Mutating a minibinder against a nucleotidyl transferase domain

The target is a nucleotidyl transferase domain-containing protein from Alphaproteobacteria: MTEITTLRPVILAGGSGTRLQPLSSEGRPKQFLPLLDDDSPFQEALERIDIAECLLPLVIANVRLKDLVLEQADDIAFDLEDLLLEVEGKNTLAACLSAALWAQVRGENYPLLICPSDHFIGDETAFSRAVIDAASAAENGWIVTFGAVADRPVTHYGYIEVGTRLHAGYSGHKVERFVEKPDEETARDLLAQGRFVWNAGIFCVTPETLIKLAQTHCPDILQACEEALKHNQDGILDYGPCASQSLDVAILEKTDQCAVVSLLTSWSDLGTWPGIWKALQLIADQSE

The starting design is an 83-residue helical minibinder: MKEELKEAMKKFLDNIDSSSDEELKEGIKKIVDGKLEGEIDRKDYVKLMTELFEKLKKRGDKFEKFLDEAFEKYFEKKKEENQ

The predicted pose of the binder on its target:
């Protein structure tokens, strides 16, 4: 038995770190509503990372959501390691780089487990297993994404072509390519090939690996995050005129160090009501 | 769930094919209010919302605004508790 891997969870709590749907109608972010259960999707994201391998989380949110984040964590008696507050979100890349730099300043290089707060995940044991698989690959220098089971021709998800196994000694497969939001005929073809999974938007990567990749692919955004973190007051990050980019586009799609691990459970994006409806259907099916 | 609420929700769902926008808004608000006030447990809420969405999908209605508005009460309640 190998030693238990230690991870730093990073919860992207909306406004800036989640770009799947407009969550920024003021005062009404869906990840903080009890849409499926008494706990919100944000509270469920905290509960999912409450496993032996995970340290207390860093949460990244828009400054307007500070009280809501603290209240909802407190409501379920969940301690946070820290809270970083973005004055203006610049999509997922800046949030993830800020997390990596935050860890670097603390002398940490544990794999970051970067989780959105607007997902439904049906089986927490399957999630924990995917986390362990992802950490193993991340410790070996990979930036890892989670691949959800693609079982129907959805046109609003990204698809990942699963390549060769990374290494006999740890889990995961190399990503061959990404196919973003294919039309239905293309989606059916991808499913028929049997080598595609959905990009769940959950990532695992060490701070060192992510910073190195950003130095290569997006040095100006990295510099903006470095300045914001160096000059922050009370955890408030002001990126200035930093470009807004997703981690996927800026890093994952550009590097040959990208891997995928299997998330073998039902999964749905809660950023829109169709995704919420799908999650409700999945919950109803599980009760049968 | 209380018997009066059960009857109201059944009547709403049974008549949804001919419901006006105002009737849809009110019925949706009742389900969400019941959820937020603890009168509808998770099992019943999931069942009601699943049936609601299936019926509205068959009609082709867009009801997202009504759901967003109904859930706004949650933030109002939190604001009151913090004062």
């Amino acid at each position: 038995m190998t030693e238990i891997t230690t991870l730093r969870p990073v919860i992207l709590a909306g406004g800036s770190g989640t770009r799947l749907q407009p969550l920024s109608s003021e005062g009404r972010p869906k990840q903080f509503l009890p849409l499926l259960d008494d706990d919100s999707p944000f509270q469920e994201a905290l509960e999912r990372i409450d496993i032996a391998e995970c340290l207390l989380p860093l949460v990244i949110a828009n400054v307007r959501l500070k009280d809501l984040v603290l209240e909802q964590a407190d409501d379920i008696a969940f301690d946070l390691e820290d809270l970083l507050l973005e004055v203006e979100g610049k999509n997922t890349l800046a949030a993830c780089l800020s997390a990596a730099l935050w860890a670097q300043v603390r002398g940490e290089n544990y794999p970051l487990l970067i989780c959105p707060s607007d997902h439904f995940i049906g089986d927490e044991t399957a999630f924990s297993r995917a986390v362990i698989d992802a950490a193993s690959a991340a410790e070996n220098g990979w930036i890892v994404t989670f691949g959800a089971v693609a079982d129907r021709p959805v046109t609003h998800y990204g698809y990942i072509e699963v390549g060769t196994r990374l290494h006999a000694g740890y889990s995961g497969h190399k990503v061959e390519r990404f196919v973003e939001k294919p039309d239905e005929e293309t989606a059916r073809d991808l499913l028929a090939q049997g080598r595609f999974v959905w990009n769940a938007g959950i990532f695992c990567v060490t701070p060192e690996t992510l910073i190195k990749l950003a130095q290569t692919h997006c040095p100006d955004i990295l510099q903006a995050c470095e300045e914001a973190l160096k000059h922050n007051q009370d955890g408030i990050l002001d990126y200035g005129p930093c470009a807004s980019q997703s981690l996927d586009v800026a890093i994952l799609e550009k590097t040959d160090q990208c891997a995928v691990v299997s998330l073998l459970t039902s999964w749905s994006d809660l950023g829109t009501w169709p995704g919420i409806w799908k999650a409700l259907q999945l919950i109803a099916d599980q009760s049968e | 769930m209380k018997e009066e609420l059960k009857e109201a929700m059944k009547k709403f769902l049974d008549n949804i094919d001919s419901s006006s926008d105002e009737e849809l808004k009110e019925g949706i608000k009742k389900i969400v209010d019941g959820k937020l006030e603890g009168e509808i447990d998770r099992k019943d809420y999931v069942k009601l919302m699943t049936e609601l969405f299936e019926k509205l999908k068959k009609r082709g209605d867009k009801f997202e605004k009504f759901l967003d508005e109904a859930f706004e009460k949650y933030f109002e309640k939190k604001k009151e508790e913090n004062q």

The site has two parts. A target loop presents Arg28, a hydrophobic stretch from Leu33 to Leu36, and the acidic pair Asp37 and Asp38. Beside it, a helical surface offers Trp273, Trp277, Leu280, Ile283 and Ala284. The binder meets them with helices 2, 3 and 4.

All structures and binding effects here come from computation, and none is measured. Each mutant is compared with the parent sequence, meaning the best design so far, and its mutations are kept only if it scores above that parent.

1. What happens when R42H and F75V are made together? Binder Arg42, in helix 3, forms a salt bridge with target Asp37, while Phe75, in helix 4, rests against target Arg28, Leu33 and Leu68. Predicted affinity is far lower, and the mutant cannot be placed reliably on the target. Losing either the charge pair or the aromatic surface could be responsible.

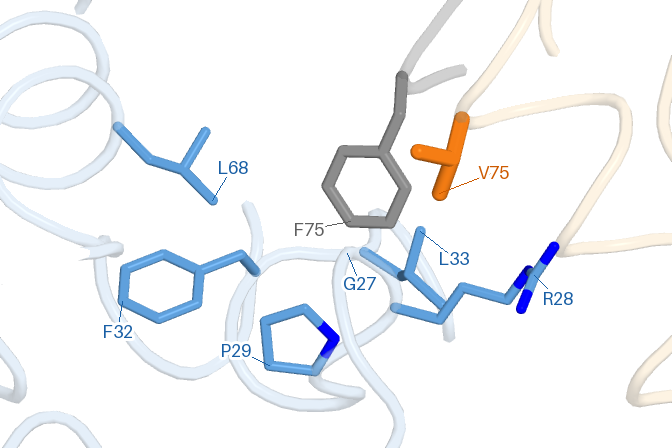
F75V is overlaid on the parent's pose, with the old side chain gray, the new one orange, and target residues including Arg28, Leu33 and Leu68 blue. Throughout, dashed lines are the polar contacts of just the one model drawn; some don't hold up in repeat predictions, and the text doesn't count them.

2. How does R42H fare alone? It replaces the arginine paired with target Asp37 and leaves binder Phe75 intact. This mutant also scores far below the parent sequence, with no dependable binding geometry. Histidine is shorter and mostly uncharged, so it probably cannot maintain the salt bridge. Because R42H is enough for a large loss, the effect of F75V remains unknown.

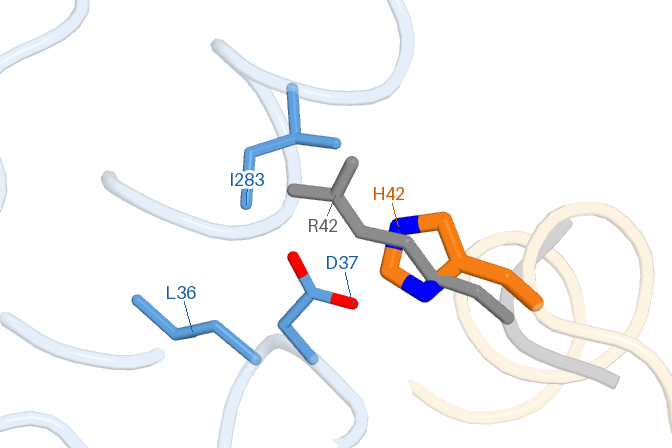
R42H is shown beside target Leu36, Asp37 and Ile283.

3. What does Y74D do? Binder Tyr74, in helix 4, lies against target Leu33 and Pro34 and hydrogen-bonds to target Gln72. The mutation is strongly disfavored by the calculation, and no trustworthy complex emerges. A short, charged aspartate is likely a poor substitute for a ring that covers nonpolar surface and reaches a polar partner.

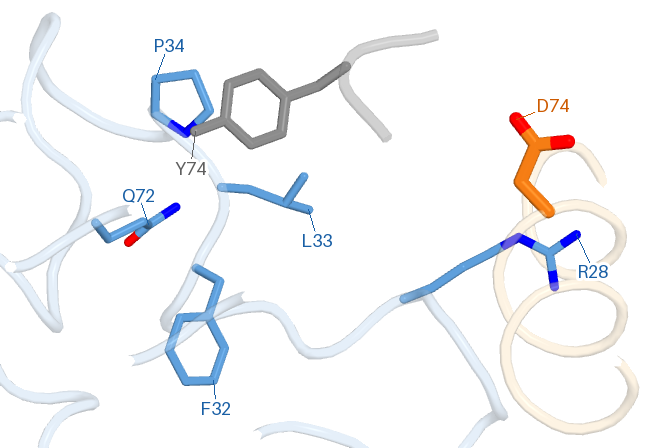
Y74D is overlaid on the parent's pose near target Leu33, Pro34 and Gln72.

4. What follows from combining K35H and R42I? Binder Lys35, in helix 2, hydrogen-bonds to the backbone of target Asp37 and pairs with Asp38, while binder Arg42 pairs with the Asp37 side chain. Predicted affinity is much lower, and the binder's placement is uncertain. Removing both positive charges plausibly leaves the acidic pair without partners, although neither mutation's share can be separated.

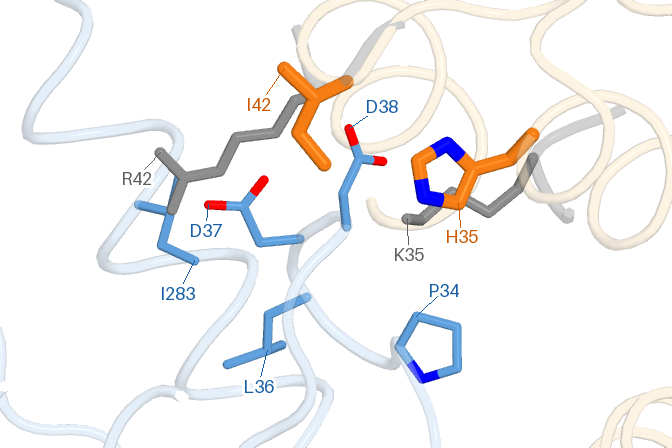
K35H and R42I are overlaid on the parent's pose near target Pro34, Asp37 and Asp38.

5. How does L67V compare with the parent sequence? Binder Leu67, in helix 4, sits against target Trp273. The mutant scores far below its parent and has no reliably modelled complex. Valine is still hydrophobic, but it is shorter and less suited to a helix, so it may fall short of the tryptophan or unsettle helix 4.

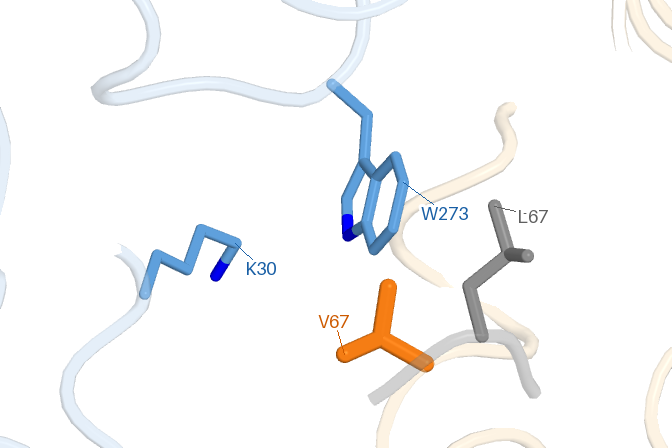
L67V is overlaid on the parent's pose beside target Lys30 and Trp273.

6. What is the effect of K35R with E54D? Binder Lys35 engages target Asp37 and Asp38, and Glu54, in helix 3, touches target Trp277 and hydrogen-bonds to Gln281. Predicted affinity is far lower, with no clear docking arrangement. Both charges are preserved, which suggests that length or shape matters at one or both positions.

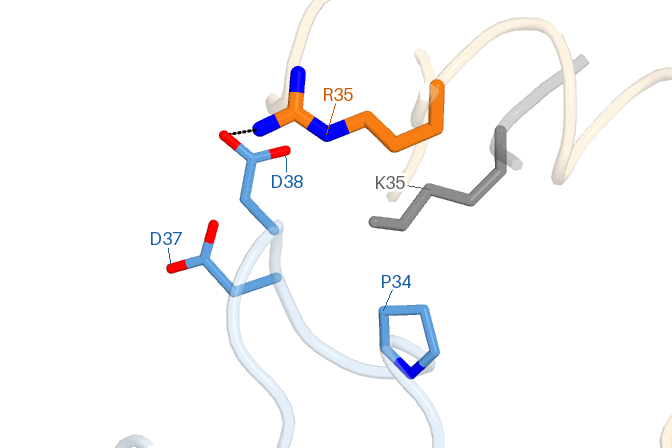
K35R is shown with target Pro34, Asp37 and Asp38.

7. What happens with E72Q and F75Y, both in helix 4? Binder Glu72 only grazes target Arg28, while Phe75 contacts target Arg28, Leu33 and Leu68. Predicted affinity is higher, and this mutant becomes the parent sequence. Binder Gln72 now rests on target Gly27 and hydrogen-bonds to the Arg28 backbone, and Tyr75 lies against Arg28, Leu33 and Pro34. A closer fit to the loop seems to outweigh some lost contacts with target Trp273 and Trp277, but this comparison cannot credit either mutation alone.

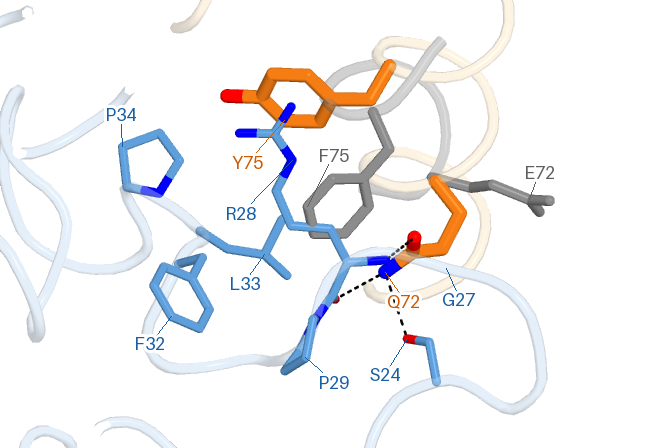
E72Q and F75Y are shown with target Gly27, Arg28, Leu33 and Pro34.

8. How do F63L and Y75N fare together? In helix 4, binder Phe63 touches target Trp277, and Tyr75 covers target Arg28, Leu33 and Pro34. The pair is heavily disfavored by the calculation. The binder shifts: Leu63 meets target Trp273, Asn75 retains only Arg28, to which it hydrogen-bonds, and binder Lys35 and Leu36 leave target Pro34. Losing a ring over the loop could explain this, though either mutation might cause the shift.

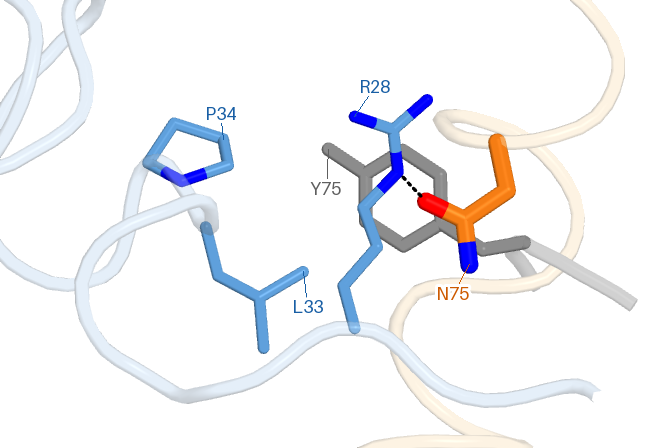
Y75N is shown beside target Arg28, Leu33 and Pro34.

9. What comes of F71Y together with the reversion Q72E? Binder Phe71, in helix 4, sits on target Leu33, Pro34 and Leu35, and binder Gln72 engages Gly27 and the Arg28 backbone. The mutant scores far below the parent sequence. Tyr71 keeps the leucines but loses Pro34, while Glu72 gives up the hydrogen bond and merely brushes target Leu23. Both mutations may loosen the fit to the loop, despite a salt bridge gained between binder Asp68 and target Lys30.

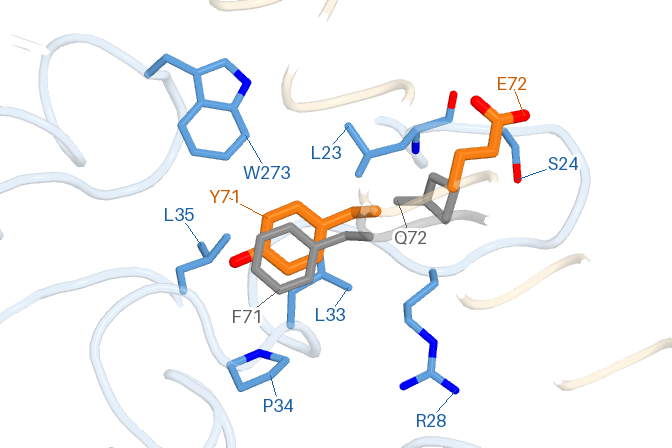
F71Y and Q72E are shown with target Leu23, Arg28, Leu33, Pro34 and Leu35.

10. What does F71Y do by itself? It adds a hydroxyl to the ring lying on target Leu33, Pro34 and Leu35. Predicted affinity is lower. Tyr71 again loses Pro34, and binder Tyr45 loses its packing and backbone hydrogen bond with target Leu35, so the hydroxyl appears to disturb a snug nonpolar patch. The larger loss when Q72E is included suggests that binder Gln72 makes its own contribution.

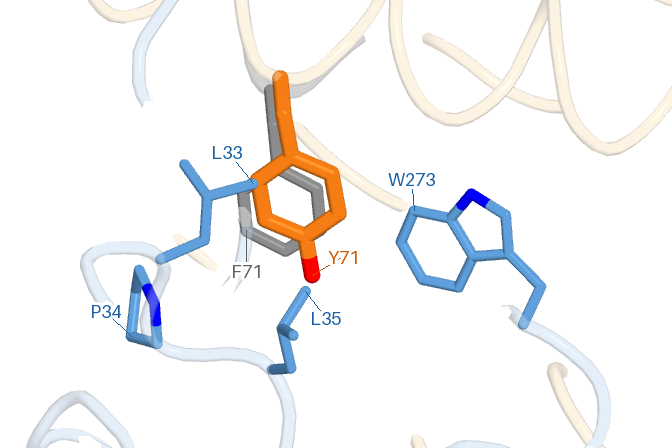
F71Y is shown among target Leu33, Pro34, Leu35 and Trp273.

11. How does L67Y, replacing the leucine against target Trp273, affect the design? It is strongly disfavored by the calculation. Tyr67 reaches target Leu23 and Leu33 as well as Trp273, but the binder moves, and its Lys35 and Leu36 come away from target Pro34. With valine also scoring poorly, this position seems to need leucine's particular size and shape.

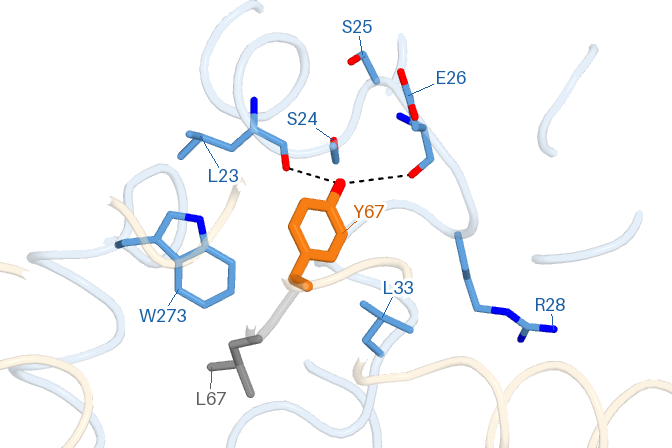
L67Y is shown with target Leu23, Arg28, Leu33 and Trp273.

12. What is the effect of D68N? In the parent sequence, binder Asp68 in helix 4 makes only glancing contact with target Ser24 and Trp273. Predicted affinity is about the same, so the mutation is not kept. Asn68 just skims target Leu33, and binder Thr50 gains contact with target Trp277. The charge of this lightly engaged residue probably matters little.

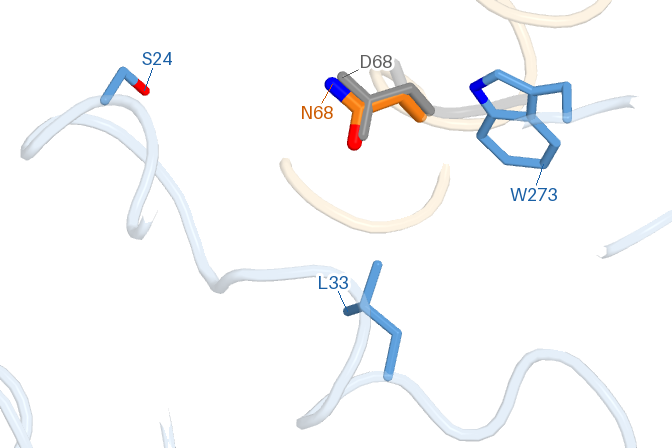
D68N is shown near target Ser24, Leu33 and Trp273.

13. What does E64Q do? Binder Glu64, in helix 4, leans on target Trp273. The mutant scores roughly level with the parent sequence, which stays in place. Gln64 makes the same contact, suggesting that it depends more on side-chain length than on charge.

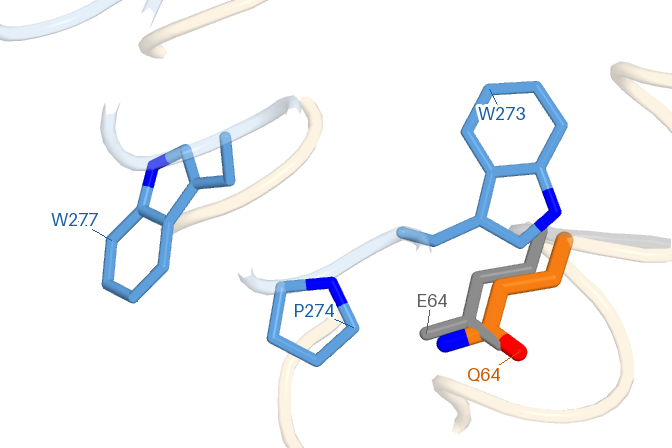
E64Q is shown beside target Trp273, Pro274 and Trp277.

14. What results from pairing V46W with Q72I? Binder Val46, in helix 3, nestles against target Ile283 and Ala284, while binder Gln72 contacts Gly27 and the Arg28 backbone. Predicted affinity is much lower. Trp46 adds contact with target Ser287 and a hydrogen bond to the target's Leu36 backbone, but binder Arg42 no longer lies against Asp37. Ile72 still touches Gly27 but loses the hydrogen bond. Crowding by tryptophan, the missing bond, or both may account for the drop.

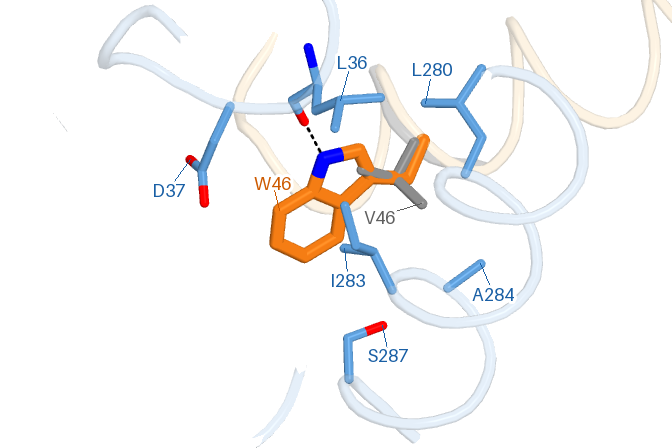
V46W is shown with target Leu36, Asp37, Ile283, Ala284 and Ser287.

15. How does F63L fare alone? It replaces the binder ring that touches target Trp277. The mutant is favored by the calculation and becomes the parent sequence. Leu63 has no consistent contact with the target, so the contacts do not explain the gain. Mutant 8 differs from this one only by Y75N, which points to that mutation as the source of its large loss.

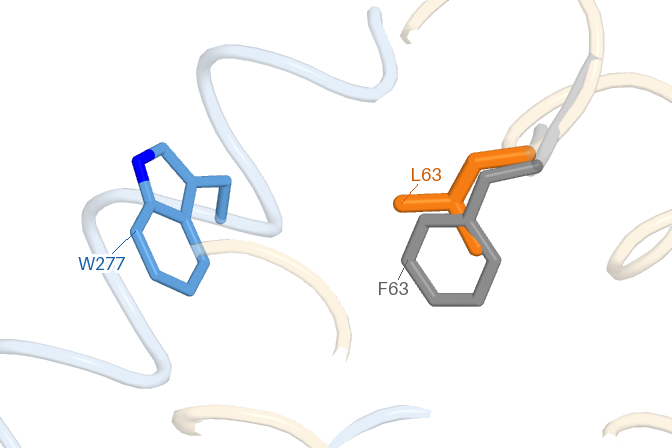
F63L is shown next to target Trp277.

16. What happens with E64D, which shortens the glutamate resting on target Trp273? The mutant scores below the parent sequence, and Glu64 stays. Asp64 still touches Trp273, so no lost partner accounts for the result. Since glutamine is tolerated here, a longer side chain may simply fit the ring or the helix better.

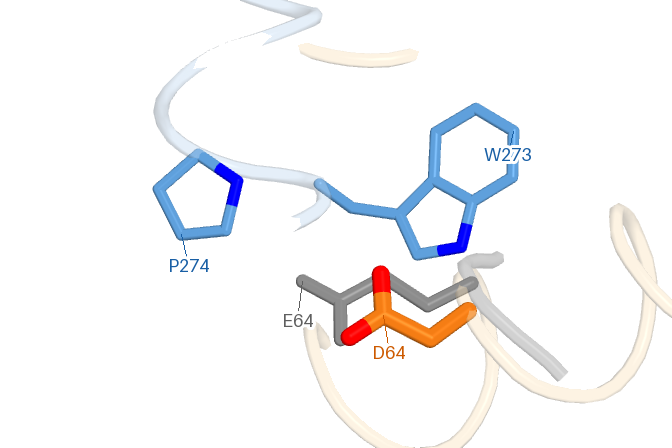
E64D is shown beside target Trp273 and Pro274.

The best design carries F63L, E72Q and F75Y, and has a confidently modelled interface and far higher predicted affinity than the start: MKEELKEAMKKFLDNIDSSSDEELKEGIKKIVDGKLEGEIDRKDYVKLMTELFEKLKKRGDKLEKFLDEAFQKYYEKKKEENQ

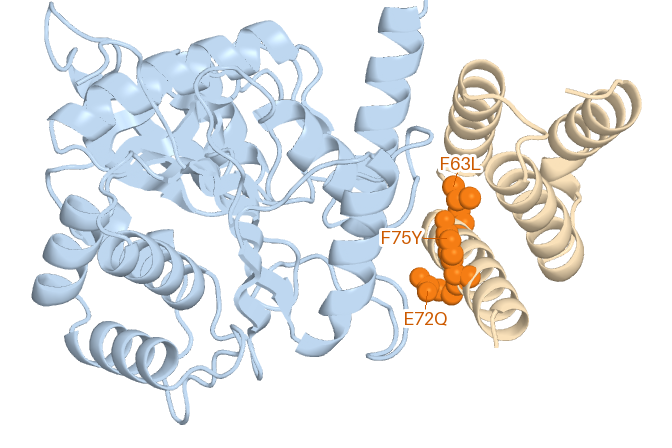
The whole final complex shows the target in pale blue, the binder in pale orange, and the side chains changed by F63L, E72Q and F75Y as orange spheres.

Against this target, the predictions favor a binder that holds both the loop and the helical surface. Binder Lys35 and Arg42 supply long, positive side chains for target Asp38 and Asp37. Binder Leu36 and the aromatic Tyr45, Phe71 and Tyr75 cover the loop's hydrophobic stretch, with tyrosine also preferred over aspartate at 74, while Gln72 offers a neutral amide to the target's Arg28 backbone. On the helical surface, binder Val46, Met49, Phe53 and Leu67 provide nonpolar packing, and Glu54 and Glu64 lie against the tryptophans. Leucine is preferred to phenylalanine at binder position 63, and charge appears dispensable at 64 and 68.

The predictions disfavor replacing binder Arg42 with histidine, trading the rings at 74 or 75 for small polar groups, adding a hydroxyl at 71, resizing Leu67 and shortening Glu64. They also advise caution with added bulk, since the new contacts of a larger side chain can come at the expense of existing ones on the target loop.